Mutating an antibody Fv against an acyl carrier protein

The starting design is an antibody Fv whose heavy and light chain loops sit on a largely helical surface of the acyl carrier protein from Cohnella cholangitidis.

Starting design: VH: QVQLVQSGAEVKKPGASVKVSCKASGYTFTDFIIHWVRQAPGQRLEWMGWIDPDLGKTKYSQKFQGRVTITRDTSASTAYMELSSLRSEDTAVYYCAGLTYDPDTDSYNYYWGQGTLVTVSS VL: DIQMTQSPSTLSASVGDRVTITCRASQSVKRFLAWYQQKPGKAPKLLIYDGSNLQSGVPSRFSGSGSGTEFTLTISSLQPDDFATYYCQQDSFGLLTFGQGTKVEIK

Target: MQMDSIELKISEIVREMLKVHGNVNLTADQNLFDIGLDSLNAIQLIVRLEEEFDIIIDDDELIFDNFDSIEKIMEIMKNKQAV

Folding the sequences together gives this model.
């Protein structure tokens, strides 16, 4: 799966979960906790990412600093895809 | 109002299994994660796992992996936790808990079941 | 796993006292720390979520502060109903970790 396609999928998931309107630019470095990622939707993000990418995110990767932004989430996906 | 009502106390022998139920009401069951947490006498609360009731997807604490199974019945708005190969150390109060959103107050709440005492004795 | 350490483990106080309980996380949990009150034989009751947000129906004498790795629960003027055990809890993507508890006893 190409990196541009991975970013688009993550962005779509994030937009849907955080209810970001379609006209709002969501940059890859935007801090997600500043725009509505919280304790409730954080688990749903993990569930959606694991399902969409057919992966398992390890417990030691489930730390807040790894999910600050789409960029950070892409680093996890890259490592899981065994590029 | 949001309620999580658990099944009654159980007494088990070592080696047996126990299945505790948690019936939800006052909200849409499939909207929120259900956690299972236990507390042995005089000990801290200890997380066991969670279930996404919509997808049936689970995650378990490494301590309980292989002994705990969390399931749900969406038609009954009920989650279940089954713990197998019981030992005396498993004597504890077992809780279900859910994080919910109240749109009237724009706030989140953790709601806890009343707890289920499981006693494991020979 | 993120470890949560509370201090003190036990605290003796009188009605009217200001009570301060601290919670330290082994790594940053951002603002996502909750405080619970628990009385014997009862389920935990949420007091504070996201570090400082007072739960609906909780008296305003309870307050929370901190972020990252250091958090404080304060009871500004202790009442008879406040003698209980208090726990901090972090929620890292559903991986919940609890402090060992702080028992607040009558002096």
């Amino acid at each position: 799966m190409q990196m541009d396609s991975i970013e688009l999928k993550i962005s779509e998931i994030v937009r849907e979960m955080l209810k970001v309107h379609g006209n709002v630019n969501l940059t890859a470095d935007q801090n997600l906790f500043d725009i509505g990622l919280d304790s409730l939707n954080a688990i749903q993000l993990i569930v959606r990412l694991e399902e969409e990418f057919d992966i398992i995110i390890d417990d030691d990767e489930l730390i807040f600093d790894n999910f600050d932004s789409i960029e950070k989430i892409m680093e996890i996906m890259k490592n899981k895809q065994a590029v | 109002q949001v309620q999580l009502v658990q099944s009654g106390a159980e007494v088990k022998k070592p080696g047996a299994s126990v299945k505790v139920s948690c019936k939800a009401s006052g909200y849409t069951f499939t909207d929120f994660i259900i956690h299972w947490v236990r507390q042995a006498p005089g000990q801290r609360l200890e997380w066991m796992g969670w279930i996404d009731p919509d997808l049936g997807k689970t995650k378990y604490s490494q301590k309980f992996q292989g002994r705990v199974t969390i399931t749900r019945d969406t038609s009954a708005s009920t989650a279940y936790m089954e713990l197998s190969s019981l030992r005396s150390e498993d004597t504890a109060v077992y809780y279900c808990a859910g994080l919910t959103y109240d749109p009237d107050t724009d706030s989140y709440n953790y709601y806890w079941g009343q707890g289920t005492l499981v006693t494991v004795s020979s | 796993d993120i470890q949560m350490t509370q201090s003190p483990s036990t605290l003796s106080a009188s009605v009217g006292d200001r009570v301060t309980i601290t919670c330290r996380a082994s790594q940053s949990v951002k603002r996502f720390l909750a405080w619970y009150q628990q009385k014997p034989g009862k389920a935990p009751k949420l007091l504070i979520y996201d570090g400082s947000n007072l739960q609906s129906g909780v008296p305003s004498r309870f307050s929370g502060s901190g972020s990252g790795t250091e958090f404080t629960l304060t009871i500004s003027s202790l009442q008879p109903d406040d003698f209980a055990t208090y726990y901090c809890q972090q929620d890292s993507f559903g991986l919940l970790t609890f402090g060992q508890g702080t028992k607040v006893e009558i002096k």

Numbering is sequential along each chain. Antibody residues are marked heavy or light, and all others are the target's. The heavy chain covers Leu40, Ile43 and Val47 and forms salt bridges to Glu50, Glu51 and Asp59. The light chain lies over Phe33, Leu62, Phe64 and their neighbours. Every structure and effect on binding described here comes from computation rather than experiment. Each design is built on and compared with the reference, the best design so far.

Problem: What does light L95P do in CDR-L3?

Solution: Predicted affinity is far lower. Light Leu95 rests against Asp59 and Leu62, whereas proline keeps no steady contact. The hydrogen bond from light Ser92 to the Leu62 backbone also disappears, suggesting that proline distorts the loop.

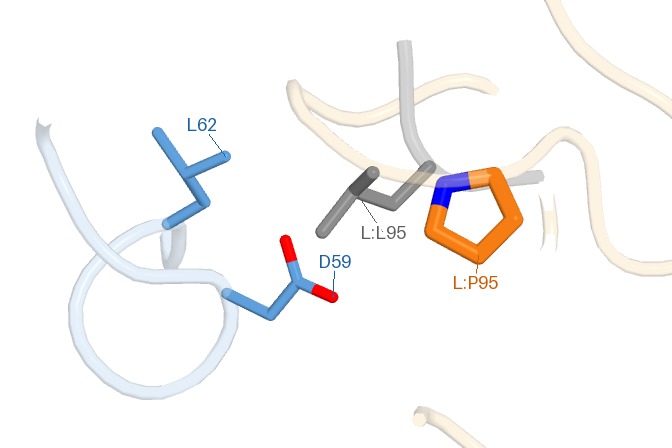
Light L95P, with the old side chain gray, the new one orange, and target Asp59 and Leu62 blue. Throughout, dashed lines are the polar contacts of just the one model drawn; the text follows the consensus of the predictions, so the two can differ.

Problem: How does light F93N fare in the same loop?

Solution: The modelled interface deteriorates sharply. Light Phe93 nestles among Ala42, Ile46, Leu62, Ile63, Phe64 and Phe67. Small, polar asparagine probably suits this hydrophobic pocket poorly, though the mutant cannot be placed reliably.

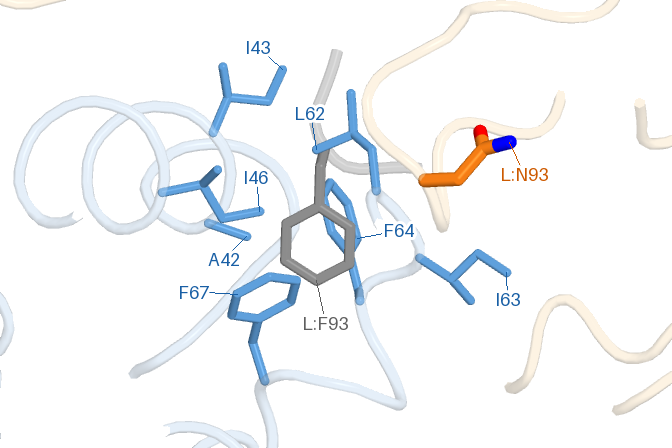
Light F93N, with target residues including Ile46, Leu62 and Phe67.

Problem: What follows from light R31K in CDR-L1?

Solution: Predicted affinity is essentially unchanged, and the mutation is not kept. Arginine only grazes Phe33 and Leu37 here, so lysine's lack of steady contact seems to cost little.

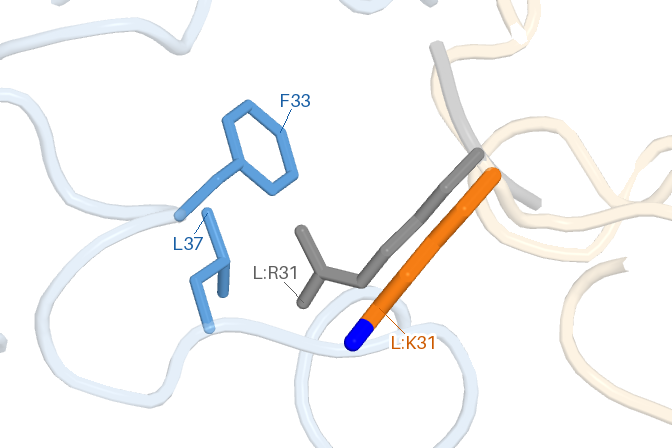
Light R31K, with target Phe33 and Leu37.

Problem: What is the effect of light S92R in CDR-L3?

Solution: It is expected to reduce affinity greatly. Serine hydrogen-bonds to the Leu62 backbone and touches Phe64. Arginine may be too long for this space, but no trustworthy binding arrangement emerges to confirm that.

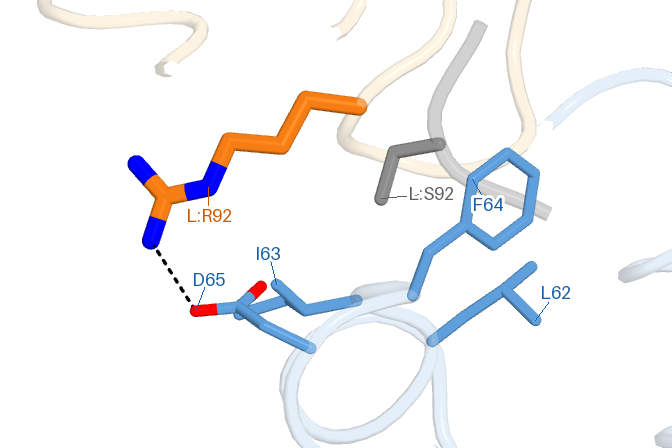
Light S92R, with target Leu62, Ile63, Phe64 and Asp65.

Problem: Next door, what does light D91W do?

Solution: Predicted affinity is lower. Aspartate and tryptophan both merely brush Ser39 and Phe64, while light Phe32 gains contact with Ser39. The contacts do not explain the decline.

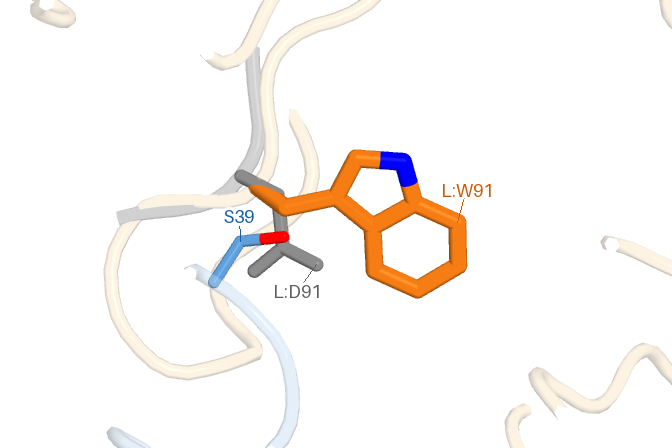
Light D91W, with target Ser39.

Problem: How does light F93S compare with the reference?

Solution: The modelled interface deteriorates severely. Serine only skims the pocket that phenylalanine fills, and the antibody shifts, with heavy Lys57 losing its packing against Val47 and Glu50. Together with the asparagine design, this suggests that the ring anchors the complex.

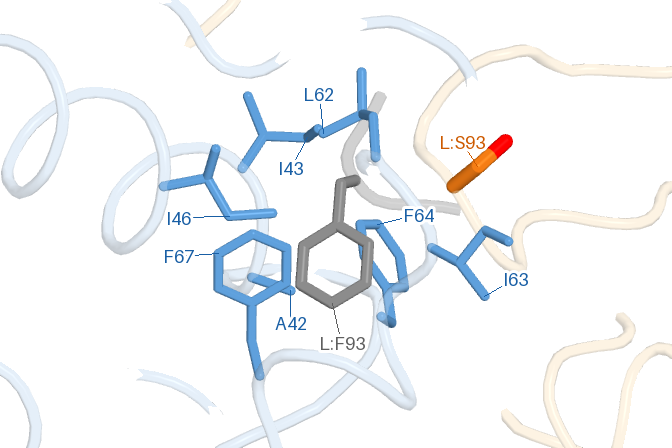
Light F93S, with target residues including Leu62, Ile63 and Phe64.

Problem: What happens with light K30Y in CDR-L1?

Solution: The modelled interface improves, and this design becomes the reference. Tyrosine retains lysine's contacts with Phe33 and Phe64, trading salt bridges to Asp65 and Asp68 for hydrogen bonds to Asn31 and Asp68. A ring tipped with a hydroxyl plausibly suits this aromatic patch and its polar rim.

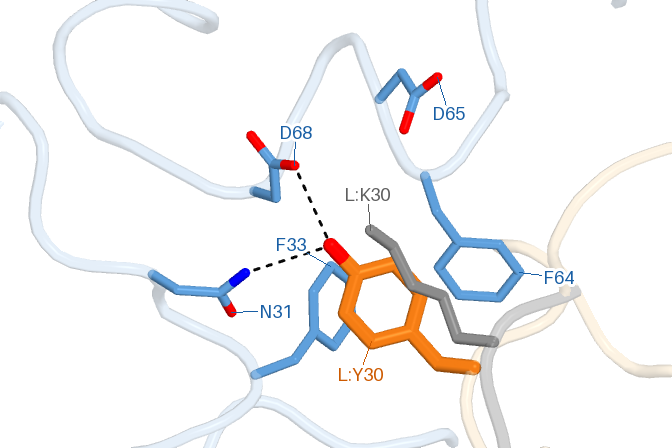
Light K30Y, with target Asn31, Phe33, Phe64, Asp65 and Asp68.

Problem: With light Tyr30 in place, what does light F32R do?

Solution: It is expected to reduce affinity. Arginine preserves phenylalanine's contacts with Phe33, Asp38 and Phe64 and adds a hydrogen bond to Ser39. That bond probably fails to repay the loss of a ring and the burial of a charge.

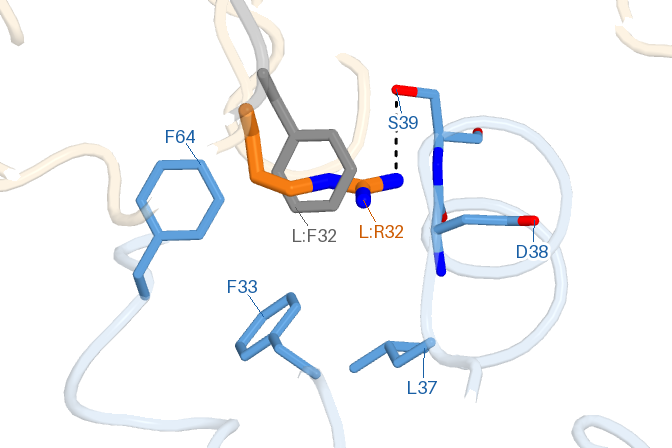
Light F32R, with target residues including Phe33, Ser39 and Phe64.

Problem: How does light D50S fare in CDR-L2?

Solution: Predicted affinity is lower. Aspartate hardly reaches Ser39, and serine makes no lasting contact. So small a difference leaves the cause unclear.

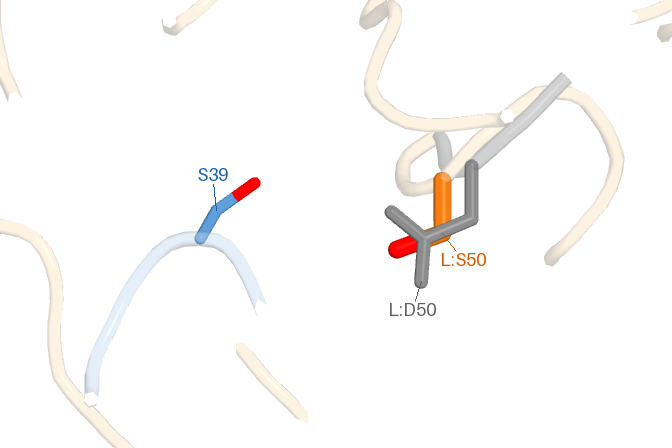
Light D50S, with target Ser39.

Problem: What comes of light R31L?

Solution: The modelled interface deteriorates. In the current reference, light Arg31 hydrogen-bonds to the backbones of Phe33 and Leu37. Leucine's side chain cannot do so, and new contacts elsewhere apparently do not compensate.

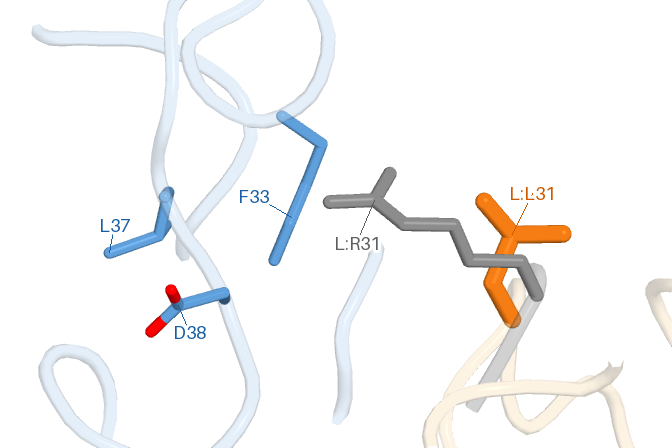
Light R31L, with target Phe33, Leu37 and Asp38.

Problem: What is the effect of light F32D?

Solution: Predicted affinity is much lower. Aspartate touches Ser39 and Phe64 but gives up Phe33 and Asp38, and heavy chain contacts nearby are lost. Light Asp50 also ends up near Asp38, so charge repulsion may compound the missing aromatic packing.

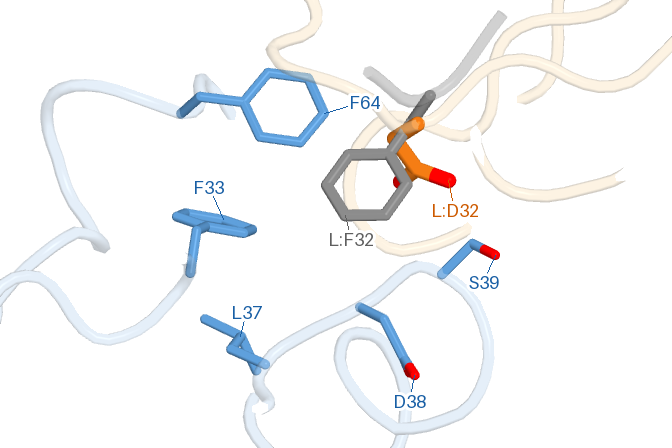
Light F32D, with target residues including Phe33, Asp38 and Phe64.

Problem: What does light R31S do?

Solution: It is expected to reduce affinity. Serine can form hydrogen bonds but seems too short to reach the Phe33 and Leu37 backbones as arginine does. Heavy Tyr108 also stops packing against Asp38.

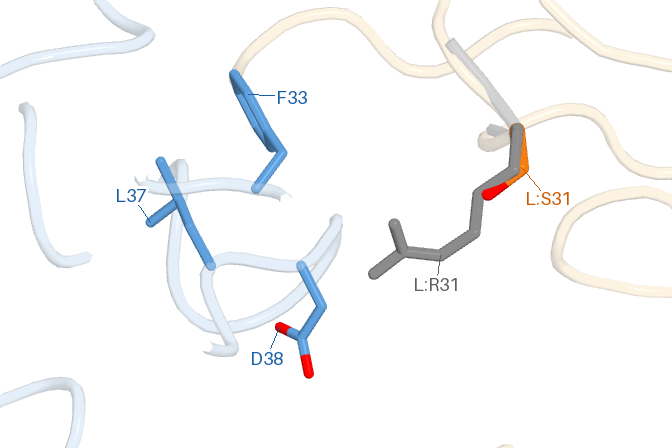
Light R31S, with target Phe33, Leu37 and Asp38.

Problem: And light R31A?

Solution: Predicted affinity is again lower. Alanine loses the same backbone bonds, although others appear, such as one from light Asp50 to Ser39. The matching results for leucine, serine and alanine suggest that arginine's bonds matter once light Tyr30 is present, a setting in which lysine is untested.

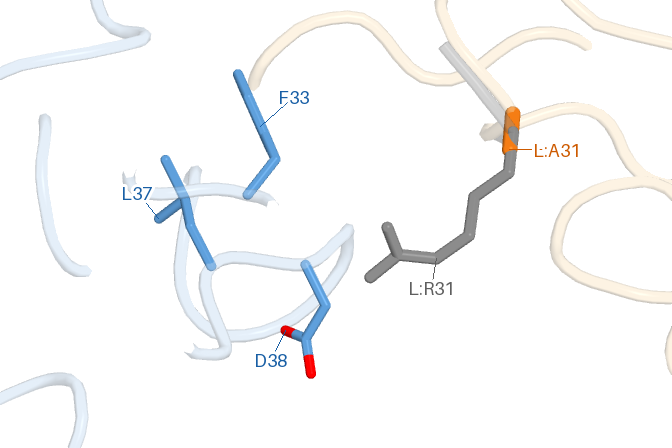
Light R31A, with target Phe33, Leu37 and Asp38.

Problem: How does heavy D52M fare in CDR-H2?

Solution: It is expected to enhance affinity, and it joins light K30Y in the reference. Aspartate scarcely meets Val47, whereas methionine lies along Ile43, Gln44 and Val47. Covering this largely hydrophobic helix face with a flexible, nonpolar side chain appears to outweigh losses elsewhere, including the contact of heavy Phe32 with Leu40 and a hydrogen bond from heavy Lys59 to the Ile57 backbone.

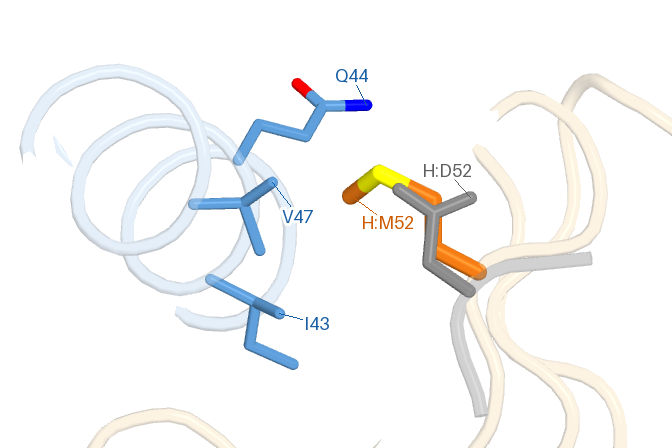
Heavy D52M, with target Ile43, Gln44 and Val47.

Problem: What follows from heavy T100L in CDR-H3?

Solution: The modelled interface deteriorates. Threonine's glancing contact with Leu40 vanishes and leucine finds no steady partner, while light Ser92 regains its hydrogen bond to the Leu62 backbone. These changes offer no clear explanation.

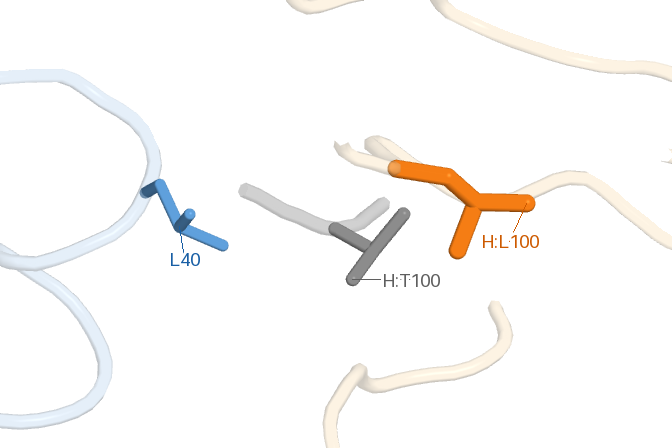
Heavy T100L, with target Leu40.

Problem: What does heavy W50F do in CDR-H2?

Solution: Predicted affinity stays about level, and the reference keeps tryptophan. Both rings press against Ile43, so the smaller one seems sufficient.

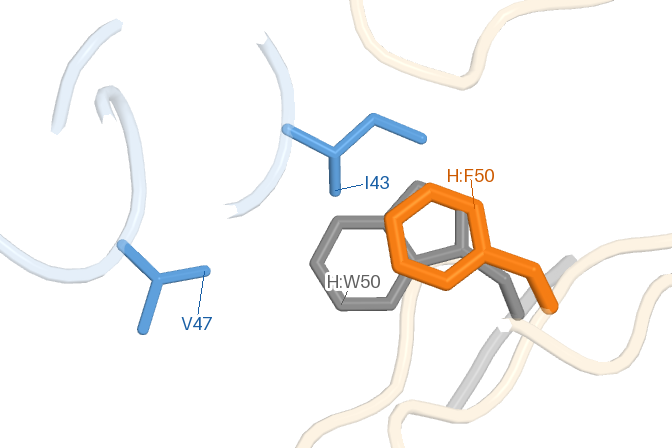
Heavy W50F, with target Ile43 and Val47.

The best design overall carries light K30Y and heavy D52M. Its interface is modelled with confidence, and its predicted affinity is far higher than that of the starting design.

Final design: VH: QVQLVQSGAEVKKPGASVKVSCKASGYTFTDFIIHWVRQAPGQRLEWMGWIMPDLGKTKYSQKFQGRVTITRDTSASTAYMELSSLRSEDTAVYYCAGLTYDPDTDSYNYYWGQGTLVTVSS VL: DIQMTQSPSTLSASVGDRVTITCRASQSVYRFLAWYQQKPGKAPKLLIYDGSNLQSGVPSRFSGSGSGTEFTLTISSLQPDDFATYYCQQDSFGLLTFGQGTKVEIK

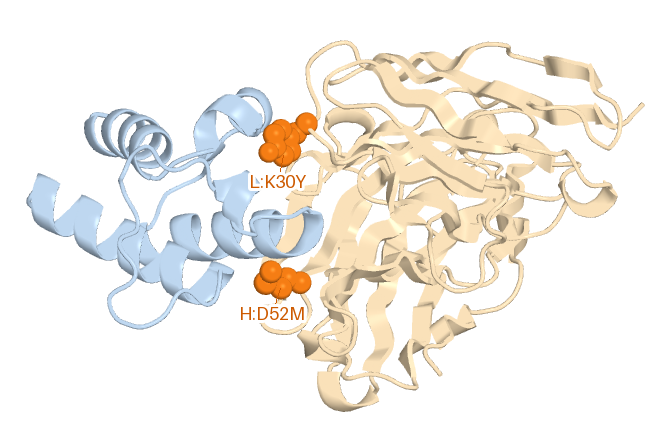
The final complex, with the target pale blue, the antibody pale orange, and light K30Y and heavy D52M as orange spheres.

Against this target, the predictions favor covering hydrophobic surfaces with aromatic or nonpolar side chains. Light Phe93 fills the pocket lined by Ile46, Leu62 and Phe67, and light Phe32 meets Phe33 and Phe64. Light Tyr30 also rests on Phe33, a contact that persists in the final model although its hydrogen bonds do not. Light Leu95 covers Leu62, and the helix bearing Ile43 and Val47 suits methionine at heavy 52 beside tryptophan or phenylalanine at heavy 50.

Around that core, the predictions favor keeping small light Ser92, long light Arg31 and, for less evident reasons, light Asp50, light Asp91 and heavy Thr100. Heavy Lys57 and heavy Lys59 supply salt bridges whose value is untested. The changes to avoid are small polar residues at light 93, charges at light 32, proline at light 95, arginine at light 92 and side chains at light 31 that cannot bond to the target's backbone.